The target is an LVIVD repeat-containing protein from Flavobacteriaceae.

Target sequence: MKQKLFKLFTFSISLILMGCFGYNGNDDDDGPNTIDWPQSAYSPVFMDREEFETTTELLPPQTIVNSGKIYVKDALLFINEVHEGFHIINNANPENPQNIAFLKVIGSSDISIKNNSLYVDNAVDLIALRINDTYDSVEITKRITDIFPNPLAISPDGHQAAYSEGLIVVDWELNE

Starting minibinder sequence: RVVRLDPERDDGRFERVEDDDVIVFALPGGIVIVATDDGDLVQLRAEDGVFVLDLDEVREVLSR

Predicted complex (target, then binder):
């Protein structure tokens, strides 16, 4: 049994790398990709980090709209709603699956579960969380910040959001 | 157990390896994160590109 108390260790692991660089260096003498792109049909929605870190929560069951990866743990299915979170389905009876909750995680694409902890990408972060036995609350137990590119930095129609220091793109709204 | 990890992914996702008592995440920029049995996340440093990780050495370091 591992000790659950915090250990103050300095970790240094020498990792053996077998590097394989796929480098597509083009000498760009004439900037041949100066294309006048159509303006995006969408506008980015920004959130500061303090607000962003409070957005993960459990919600009542939601309708599946744009599903992604599926993770199976015991009788439960976790179905990614792409960039929005995970539908939690009780599949103990496969003929009658029960949608029991929605785990909202902005910018999520995948989930892993070990013991009682869930590990999820949260836009630019990796988080660890726990869900209570009644599936109505969630606790963030660890956050590693700024380790992913934000998948929401690209609009649904392929445009890059302008960089804004201290802000995180959390959504895109269709322009009127 | 020895695993080969490629942290450079097209969609900005992470590559992961699940084993009995750890999950290892390989991320762009030579970042390795280990989820431990007690629900912690420990960040380790690695070189960029594809690399090989010995999970028994990882476990030994984390258990100290």
């Amino acid at each position: 049994m591992k000790q659950k108390l915090f250990k103050l260790f300095t970790f240094s692991i020498s990792l053996i790398l077998m590097g394989c660089f796929g480098y597509n260096g083009n000498d760009d003498d004439d900037g041949p990709n100066t294309i006048d792109w159509p303006q995006s049909a969408y506008s980015p929605v920004f959130m500061d980090r303090e607000e962003f870190e409070t957005t993960t929560e459990l919600l009542p069951p939601q309708t599946i709209v744009n599903s992604g990866k599926i993770y199976v743990k015991d009788a439960l299915l976790f179905i990614n709603e792409v960039h929005e979170g995970f539908h939690i389905i009780n599949n103990a009876n496969p003929e009658n699956p029960q949608n029991i909750a929605f785990l909202k995680v902005i910018g999520s694409s995948d989930i892993s579960i070990k013991n009682n902890s869930l590990y999820v990408d949260n836009a630019v972060d990796l988080i660890a969380l726990r869900i209570n036995d009644t599936y109505d609350s969630v606790e963030i137990t660890k956050r590693i910040t700024d380790i992913f590119p934000n998948p929401l930095a690209i609009s649904p129609d392929g445009h890059q959001a302008a960089y804004s220091e201290g802000l995180i793109v959390v959504d895109w709204e269709l322009n009127e | 157990r020895v695993v080969r990890l490629d942290p450079e992914r097209d969609d900005g996702r992470f590559e992961r390896v699940e084993d009995d008592d750890v999950i290892v995440f390989a991320l762009p920029g030579g970042i390795v994160i280990v989820a431990t049995d007690d629900g912690d996340l420990v960040q380790l440093r690695a070189e960029d590109g594809v690399f090989v990780l010995d999970l028994d050495e990882v476990r030994e370091v984390l258990s100290r």

All structures and binding effects described here are computed, not measured.

## Mutant 1

Problem: Do D19W, D37T and L41M together enhance predicted binding over the parent sequence, initially the starting design?

Solution: No, they reduce predicted binding. In the parent, strand residue Leu41 rests against the target's Tyr119, Leu126, Ile144 and their neighbours, while the binder's Asp19 and Asp37 make backbone hydrogen bonds to target Lys114 and Asn115. The mutant cannot be placed reliably. Flexible methionine may fit the hydrophobic patch less well than leucine, but any of the swaps could be responsible.

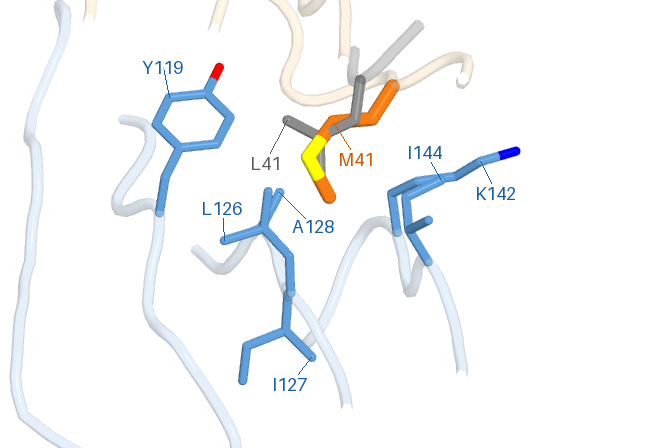
L41M, with the old side chain gray, the new one orange and target residues, including Tyr119, Leu126 and Ile144, blue. Only one of the repeated predictions is pictured each time, with dashes for its possible hydrogen bonds; the text goes by what most predictions agree on, which may be fewer bonds.

## Mutant 2

Problem: Should the L53I mutant bind worse than the parent sequence?

Solution: No, predicted binding is about the same. The binder shifts, but neither leucine nor its isomer makes lasting contact with the target from this strand position, which may explain the tolerance. Leu53 stays.

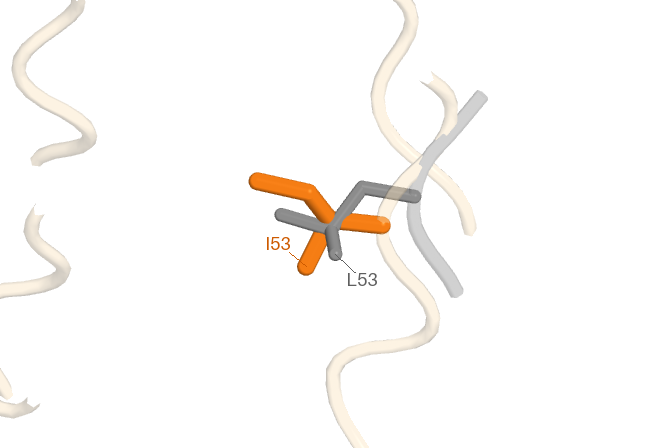
L53I, with the old binder laid onto the new pose and no target residue close enough to draw.

## Mutant 3

Problem: Do V22H, A35M and T36I leave binding unchanged?

Solution: No, computed binding goes down. On the parent's strands, Val22 grazes target Lys114, while Ala35 sits against target Tyr119 and the binder's Thr36 brushes the same ring. The mutant has no dependable pose. Methionine may crowd a spot suited to alanine's methyl group, though that swap is not isolated.

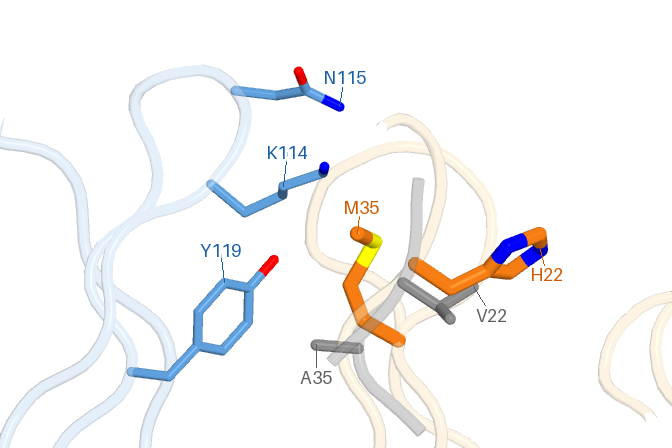
A35M and V22H beside target Lys114, Asn115 and Tyr119.

## Mutant 4

Problem: Determine whether binding rises after D40T and R64Y.

Solution: No, predicted binding stays flat, and neither swap is kept. Threonine removes the salt bridge from binder strand residue Asp40 to target Lys142, while terminal position 64 has no steady contact either way. The binder shifts, losing contacts with target Arg130 and Ala128 but gaining packing against target Asp110 and Tyr71. These changes may offset one another.

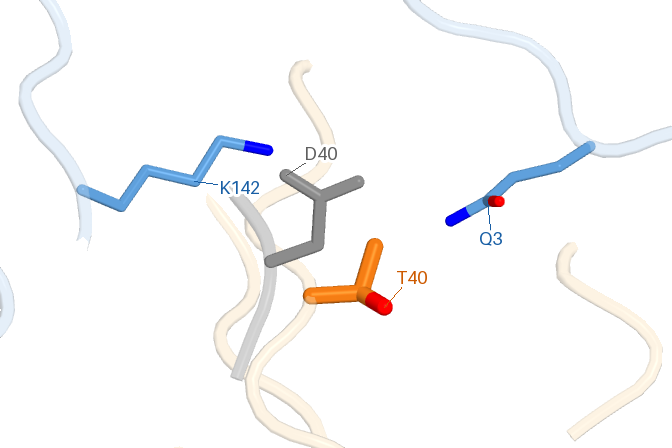
D40T with target Gln3 and Lys142.

## Mutant 5

Problem: Does R16N enhance binding to the target?

Solution: No, it reduces modelled binding. The binder's Arg16 reaches from a strand to form a salt bridge with target Asp110, and both hydrogen-bonds to and lies against target Ser112. With asparagine, the binder's placement becomes uncertain. This lone swap suggests that the site needs arginine's reach, its positive charge or both.

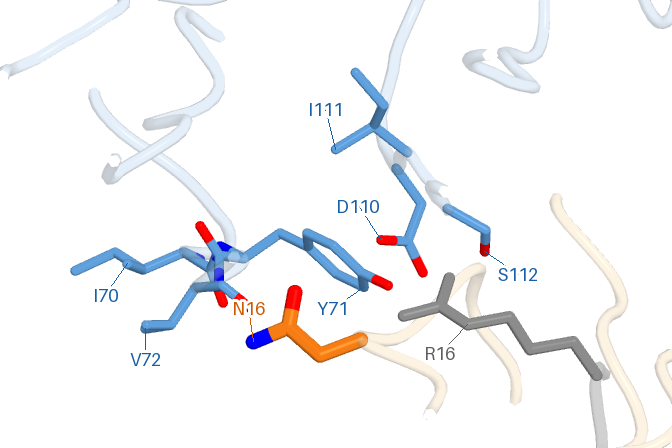
R16N laid onto the parent's pose, near target Tyr71, Asp110 and Ser112.

## Mutant 6

Problem: In deciding what to keep, should we expect R16V with F25L to bind worse than the parent sequence?

Solution: Yes, it is predicted to bind worse, and no clear pose emerges. Valine cannot reproduce binder Arg16's salt bridge to target Asp110. Leucine removes the ring that binder strand residue Phe25 lays against target Tyr119 and Leu126. Losing the arginine could suffice, so the cost of F25L is unknown.

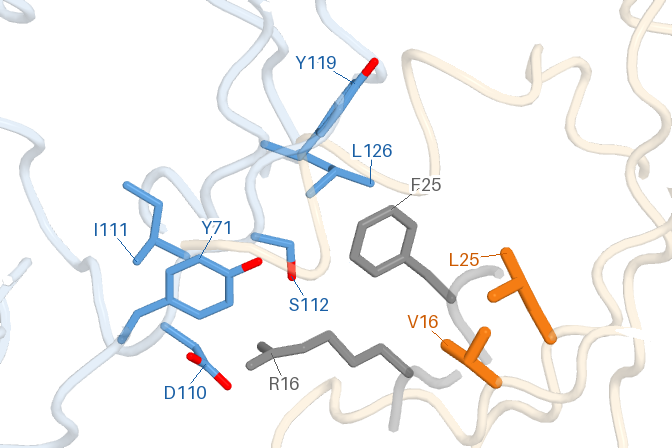
R16V and F25L laid onto the parent's pose, near target Asp110, Ser112, Tyr119 and Leu126.

## Mutant 7

Problem: Does G12W leave binding unchanged?

Solution: No, predicted binding goes up sharply. Neither glycine nor tryptophan steadily contacts the target from this loop, but the pose shifts. Binder Arg13 gains packing against target Pro149, and binder Arg16 against target Asp110 and Ile111. Backbone hydrogen bonds to target Lys114 and a contact with target Ala128 are lost. The benefit seems indirect, perhaps because replacing flexible glycine steadies the loop bearing Arg13. G12W joins the parent sequence.

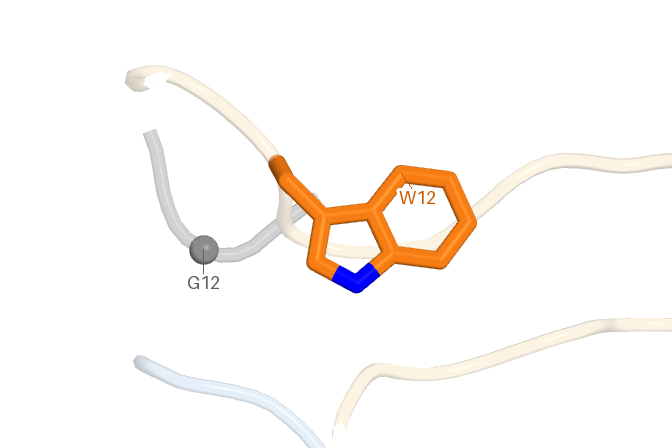
G12W, with the old binder laid onto the new pose and no target residue within drawing range.

## Mutant 8

Problem: Determine whether binding rises after R16V, E18Y and F51Y.

Solution: No, computed binding falls steeply, with no trustworthy pose. Binder Arg16 had engaged target Tyr71, Asp110, Ile111 and Ser112, and its strand neighbour Glu18 had hydrogen-bonded to target Tyr71 and Ser112. Binder loop residue Phe51 had no stable contact. Disruption of the polar network is a likely cause, although the swaps cannot be separated.

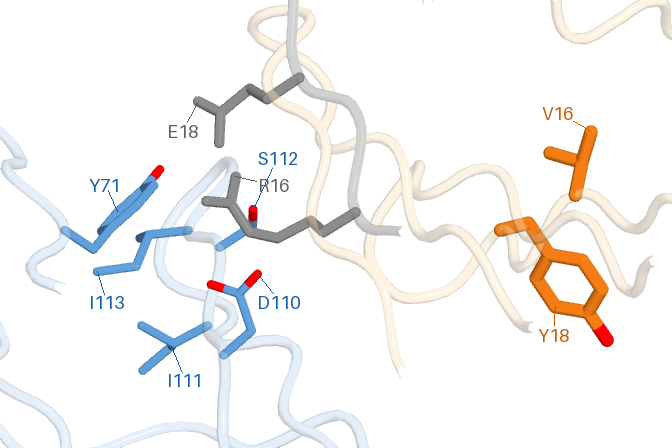
R16V and E18Y laid onto the parent's pose, near target Tyr71, Asp110 and Ser112.

## Mutant 9

Problem: Does combining F25Y, L27S and D48S enhance binding?

Solution: No, it greatly reduces predicted binding and leaves the pose unresolved. The parent's Phe25 meets target Tyr119 and Leu126, and Leu27 on the same binder strand meets target Ile147 and Phe148. Binder loop residue Asp48 has no regular partner. Adding a hydroxyl at 25 and shrinking 27 to polar serine plausibly suits this greasy surface poorly.

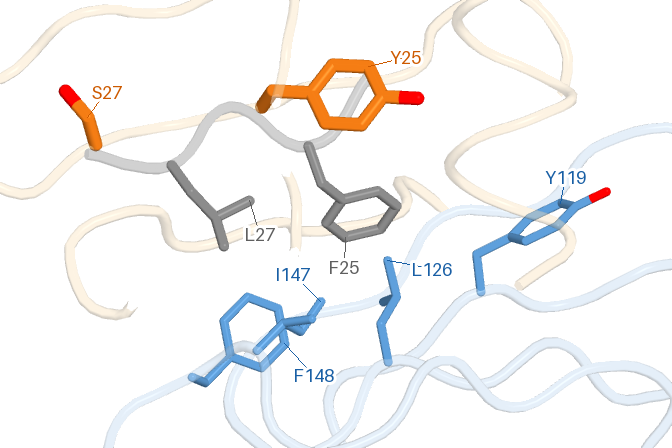
L27S and F25Y laid onto the parent's pose, with target Tyr119, Leu126, Ile147 and Phe148.

## Mutant 10

Problem: Should a mutant carrying E8Y and P28W bind worse than the parent sequence?

Solution: Yes, far worse in the prediction, with no reliable placement. Neither the binder's loop residue Glu8 nor its strand residue Pro28 holds the target steadily, so lost contacts do not explain this. Proline may help shape the chain beside binder Leu27.

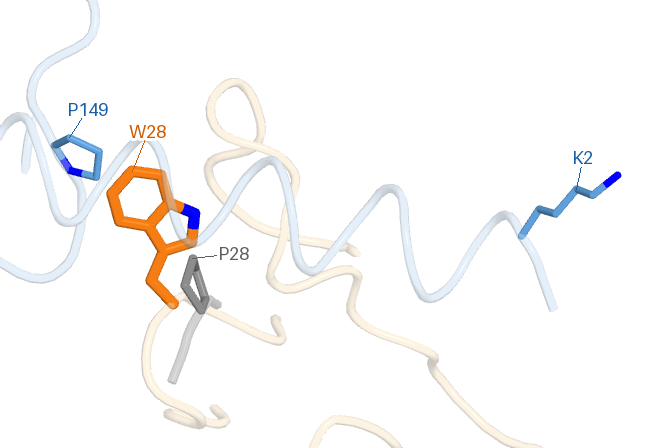
P28W with target Lys2 and Pro149.

## Mutant 11

Problem: Do G29Q and A35Y leave binding unchanged?

Solution: No, modelled binding drops a long way, and the pose becomes uncertain. Binder Ala35 had rested against target Tyr119 and made a backbone hydrogen bond to target Lys114. Tyrosine, like methionine earlier, may be too bulky for so close an approach. Replacing binder Gly29 could also strain its loop, although it has no steady target contact.

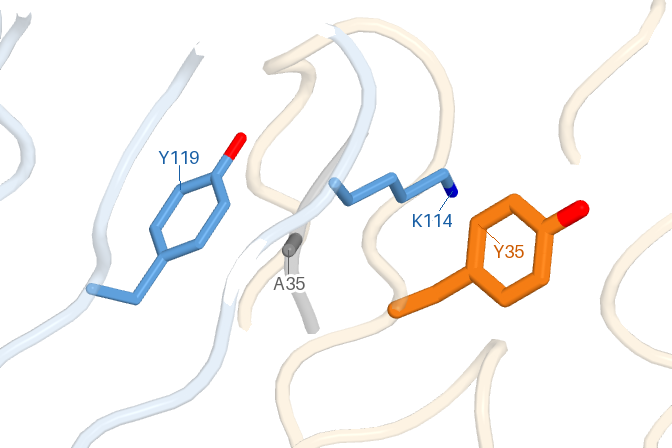
A35Y laid onto the parent's pose, beside target Lys114 and Tyr119.

## Mutant 12

Problem: Determine whether binding rises after F25W and D37N.

Solution: Yes, predicted binding rises. Binder Trp25 keeps the contacts with target Tyr119 and Leu126, and its broader ring may cover them better. Binder loop residue Asn37 trades aspartate's salt bridge with target Lys114 for a hydrogen bond, retaining the backbone bond to target Asn115. The gain comes despite binder Arg16 losing contact with target Tyr71 and Ile111. Neither swap can be credited alone, and both enter the parent sequence.

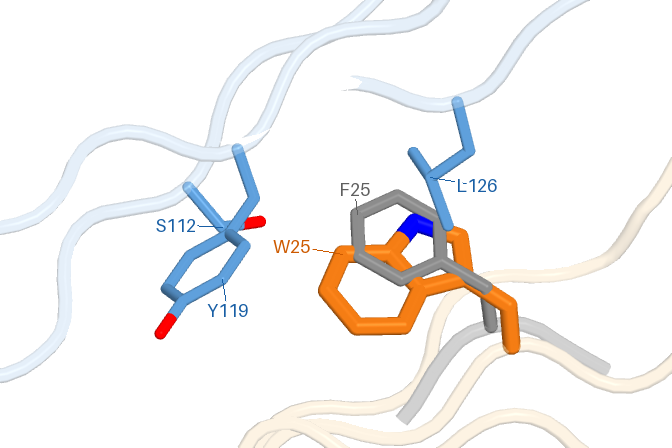
F25W with target Ser112, Tyr119 and Leu126.

## Mutant 13

Problem: Does F51R enhance binding to the target?

Solution: No, it reduces computed binding. This binder loop position has no lasting target contact before or after. Elsewhere, binder Arg13 loses its hydrogen bonds to the backbones of target Ala123 and Pro149, and its packing against target Pro151. Exchanging a hydrophobic ring for a charge may alter how the binder presents that arginine.

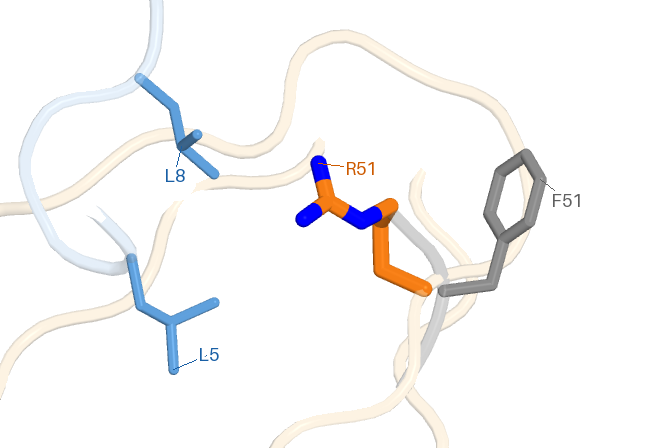
F51R, with the old binder laid onto the new pose, near target Leu5 and Leu8.

## Mutant 14

Problem: Should we expect E47D to bind worse than the parent sequence?

Solution: Yes, it is predicted to bind far worse. Neither acid engages the target steadily from this loop. The binder nevertheless shifts, its Phe14 leaving target Asp110 and its Ala35 losing the backbone hydrogen bond to target Lys114. The contacts do not reveal why a side chain shorter by one carbon has this effect.

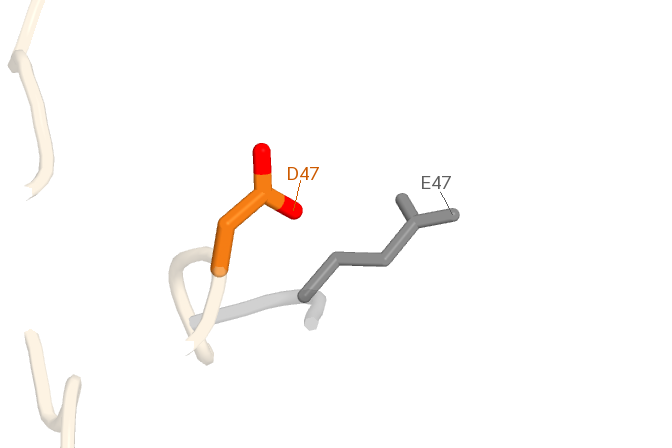
E47D, with the old binder laid onto the new pose and no target residue near enough to show.

## Mutant 15

Problem: Do W12G and E47D together leave binding unchanged?

Solution: No, predicted binding goes down sharply. Neither binder loop position has a steady target partner in the parent. E47D alone is already costly, but with glycine restored the mutant also lacks a credible pose, consistent with an indirect supporting role for Trp12.

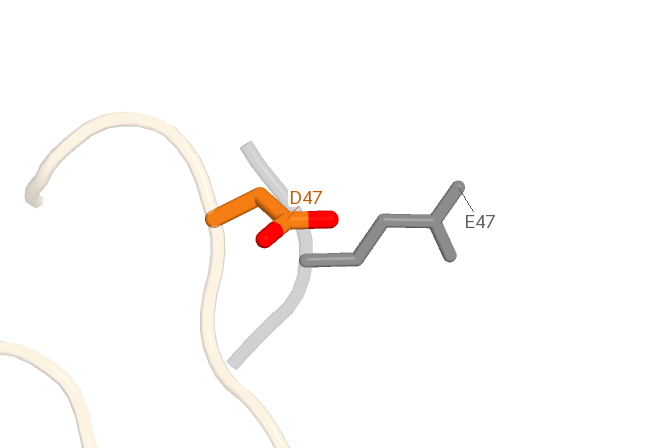
E47D laid onto the parent's pose, with no target residue close enough to draw.

## Mutant 16

Problem: Determine whether binding rises after E15R, A26I and E47D.

Solution: Yes, modelled binding rises. None of these positions steadily touches the target, before or after. However, binder Arg13 gains a hydrogen bond to the backbone of target Gly107 and packing against target Asp121, and binder Arg16 regains target Tyr71. Since E47D alone is harmful, one or both strand swaps at 15 and 26 probably compensate, perhaps by adjusting the binder's sheet. All three pass into the parent sequence.

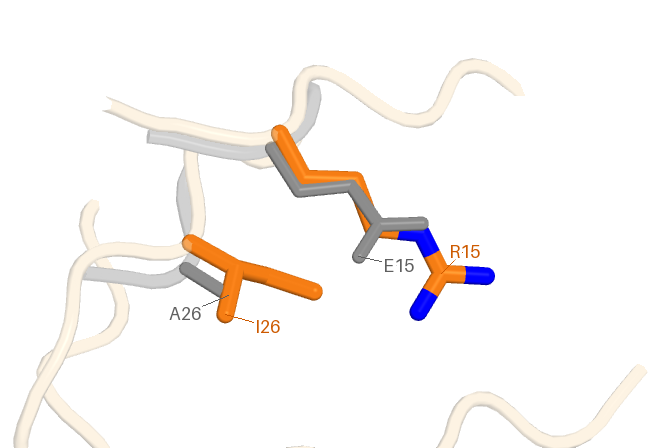
E15R and A26I, with no target residue within drawing range.

## Mutant 17

Problem: Do E18D and N37A enhance binding?

Solution: No, they greatly reduce predicted binding. Binder Glu18 had hydrogen-bonded to and leaned against target Tyr71, whereas the shorter Asp18 forms a salt bridge with target Lys114. Binder Ala37 keeps the backbone bond to target Asn115 but loses asparagine's bond to that lysine. Elsewhere, the binder's Arg13 loses target Gly107 and its Arg16 loses packing against target Ile111. The new salt bridge and added packing against target Tyr119 and Ile147 apparently cannot make up the difference.

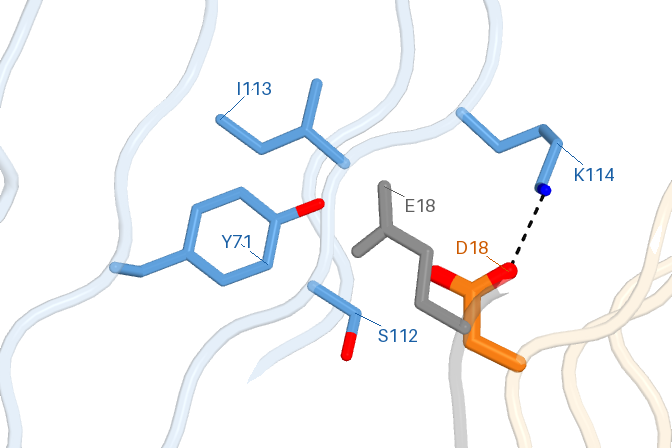
E18D with target Tyr71, Ser112, Ile113 and Lys114.

## Mutant 18

Problem: Should the G39Q mutant bind worse than the parent sequence?

Solution: Yes, computed binding is far worse, and no convincing pose remains. Binder strand residue Gly39 skims target Ser117, Tyr119, Ala128, Arg130 and Thr141. There may be no room for glutamine here, or the backbone may need a shape that glycine adopts more easily.

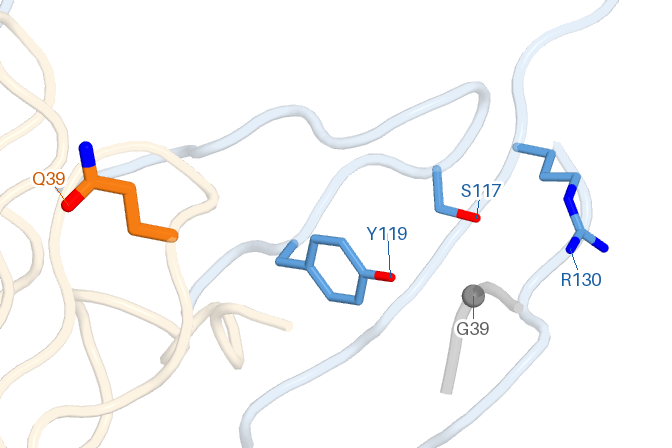
G39Q laid onto the parent's pose, beside target Ser117, Tyr119 and Arg130.

## The resulting design

Mutant 16 is the best overall. It carries G12W, E15R, F25W, A26I, D37N and E47D, and is predicted to bind far better than the starting design, with a confidently modelled interface.

Final sequence: RVVRLDPERDDWRFRRVEDDDVIVWILPGGIVIVATNDGDLVQLRADDGVFVLDLDEVREVLSR

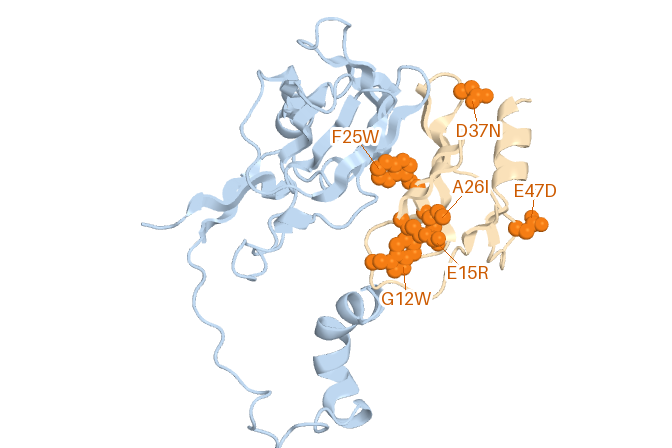
The whole final complex, with the target pale blue, the binder pale orange and side chains that differ from the start as orange spheres.

## What this target wants

On the polar side of the interface, the predictions favor long, charged side chains. Binder Arg13 forms a salt bridge with target Asp121 and hydrogen-bonds to nearby backbone. Binder Arg16 pairs with target Asp110 despite the like charge of target Lys69 nearby, and binder Glu18 reaches target Tyr71. Of these, only Arg16 is tested alone.

On the hydrophobic side, they favor aromatic and aliphatic residues. The binder's Phe14 and Leu27 meet target Phe148, its Trp25 covers target Tyr119 and Leu126, and its Ile33 and Leu41 meet target Leu126 and Ile144. Tryptophan at 25 is favored jointly with asparagine at 37, which hydrogen-bonds to target Lys114. The salt bridge from binder Asp40 appears dispensable.

The predictions argue against bulk at binder positions 35 and 39, shorter side chains at 16 and 18, and hydroxyl-bearing replacements at 25 and 27, though much of this evidence comes from combined swaps. Binder positions without steady target contact matter too: the predictions favor Trp12 and Phe51, and support Asp47 only in the company of Arg15 and Ile26.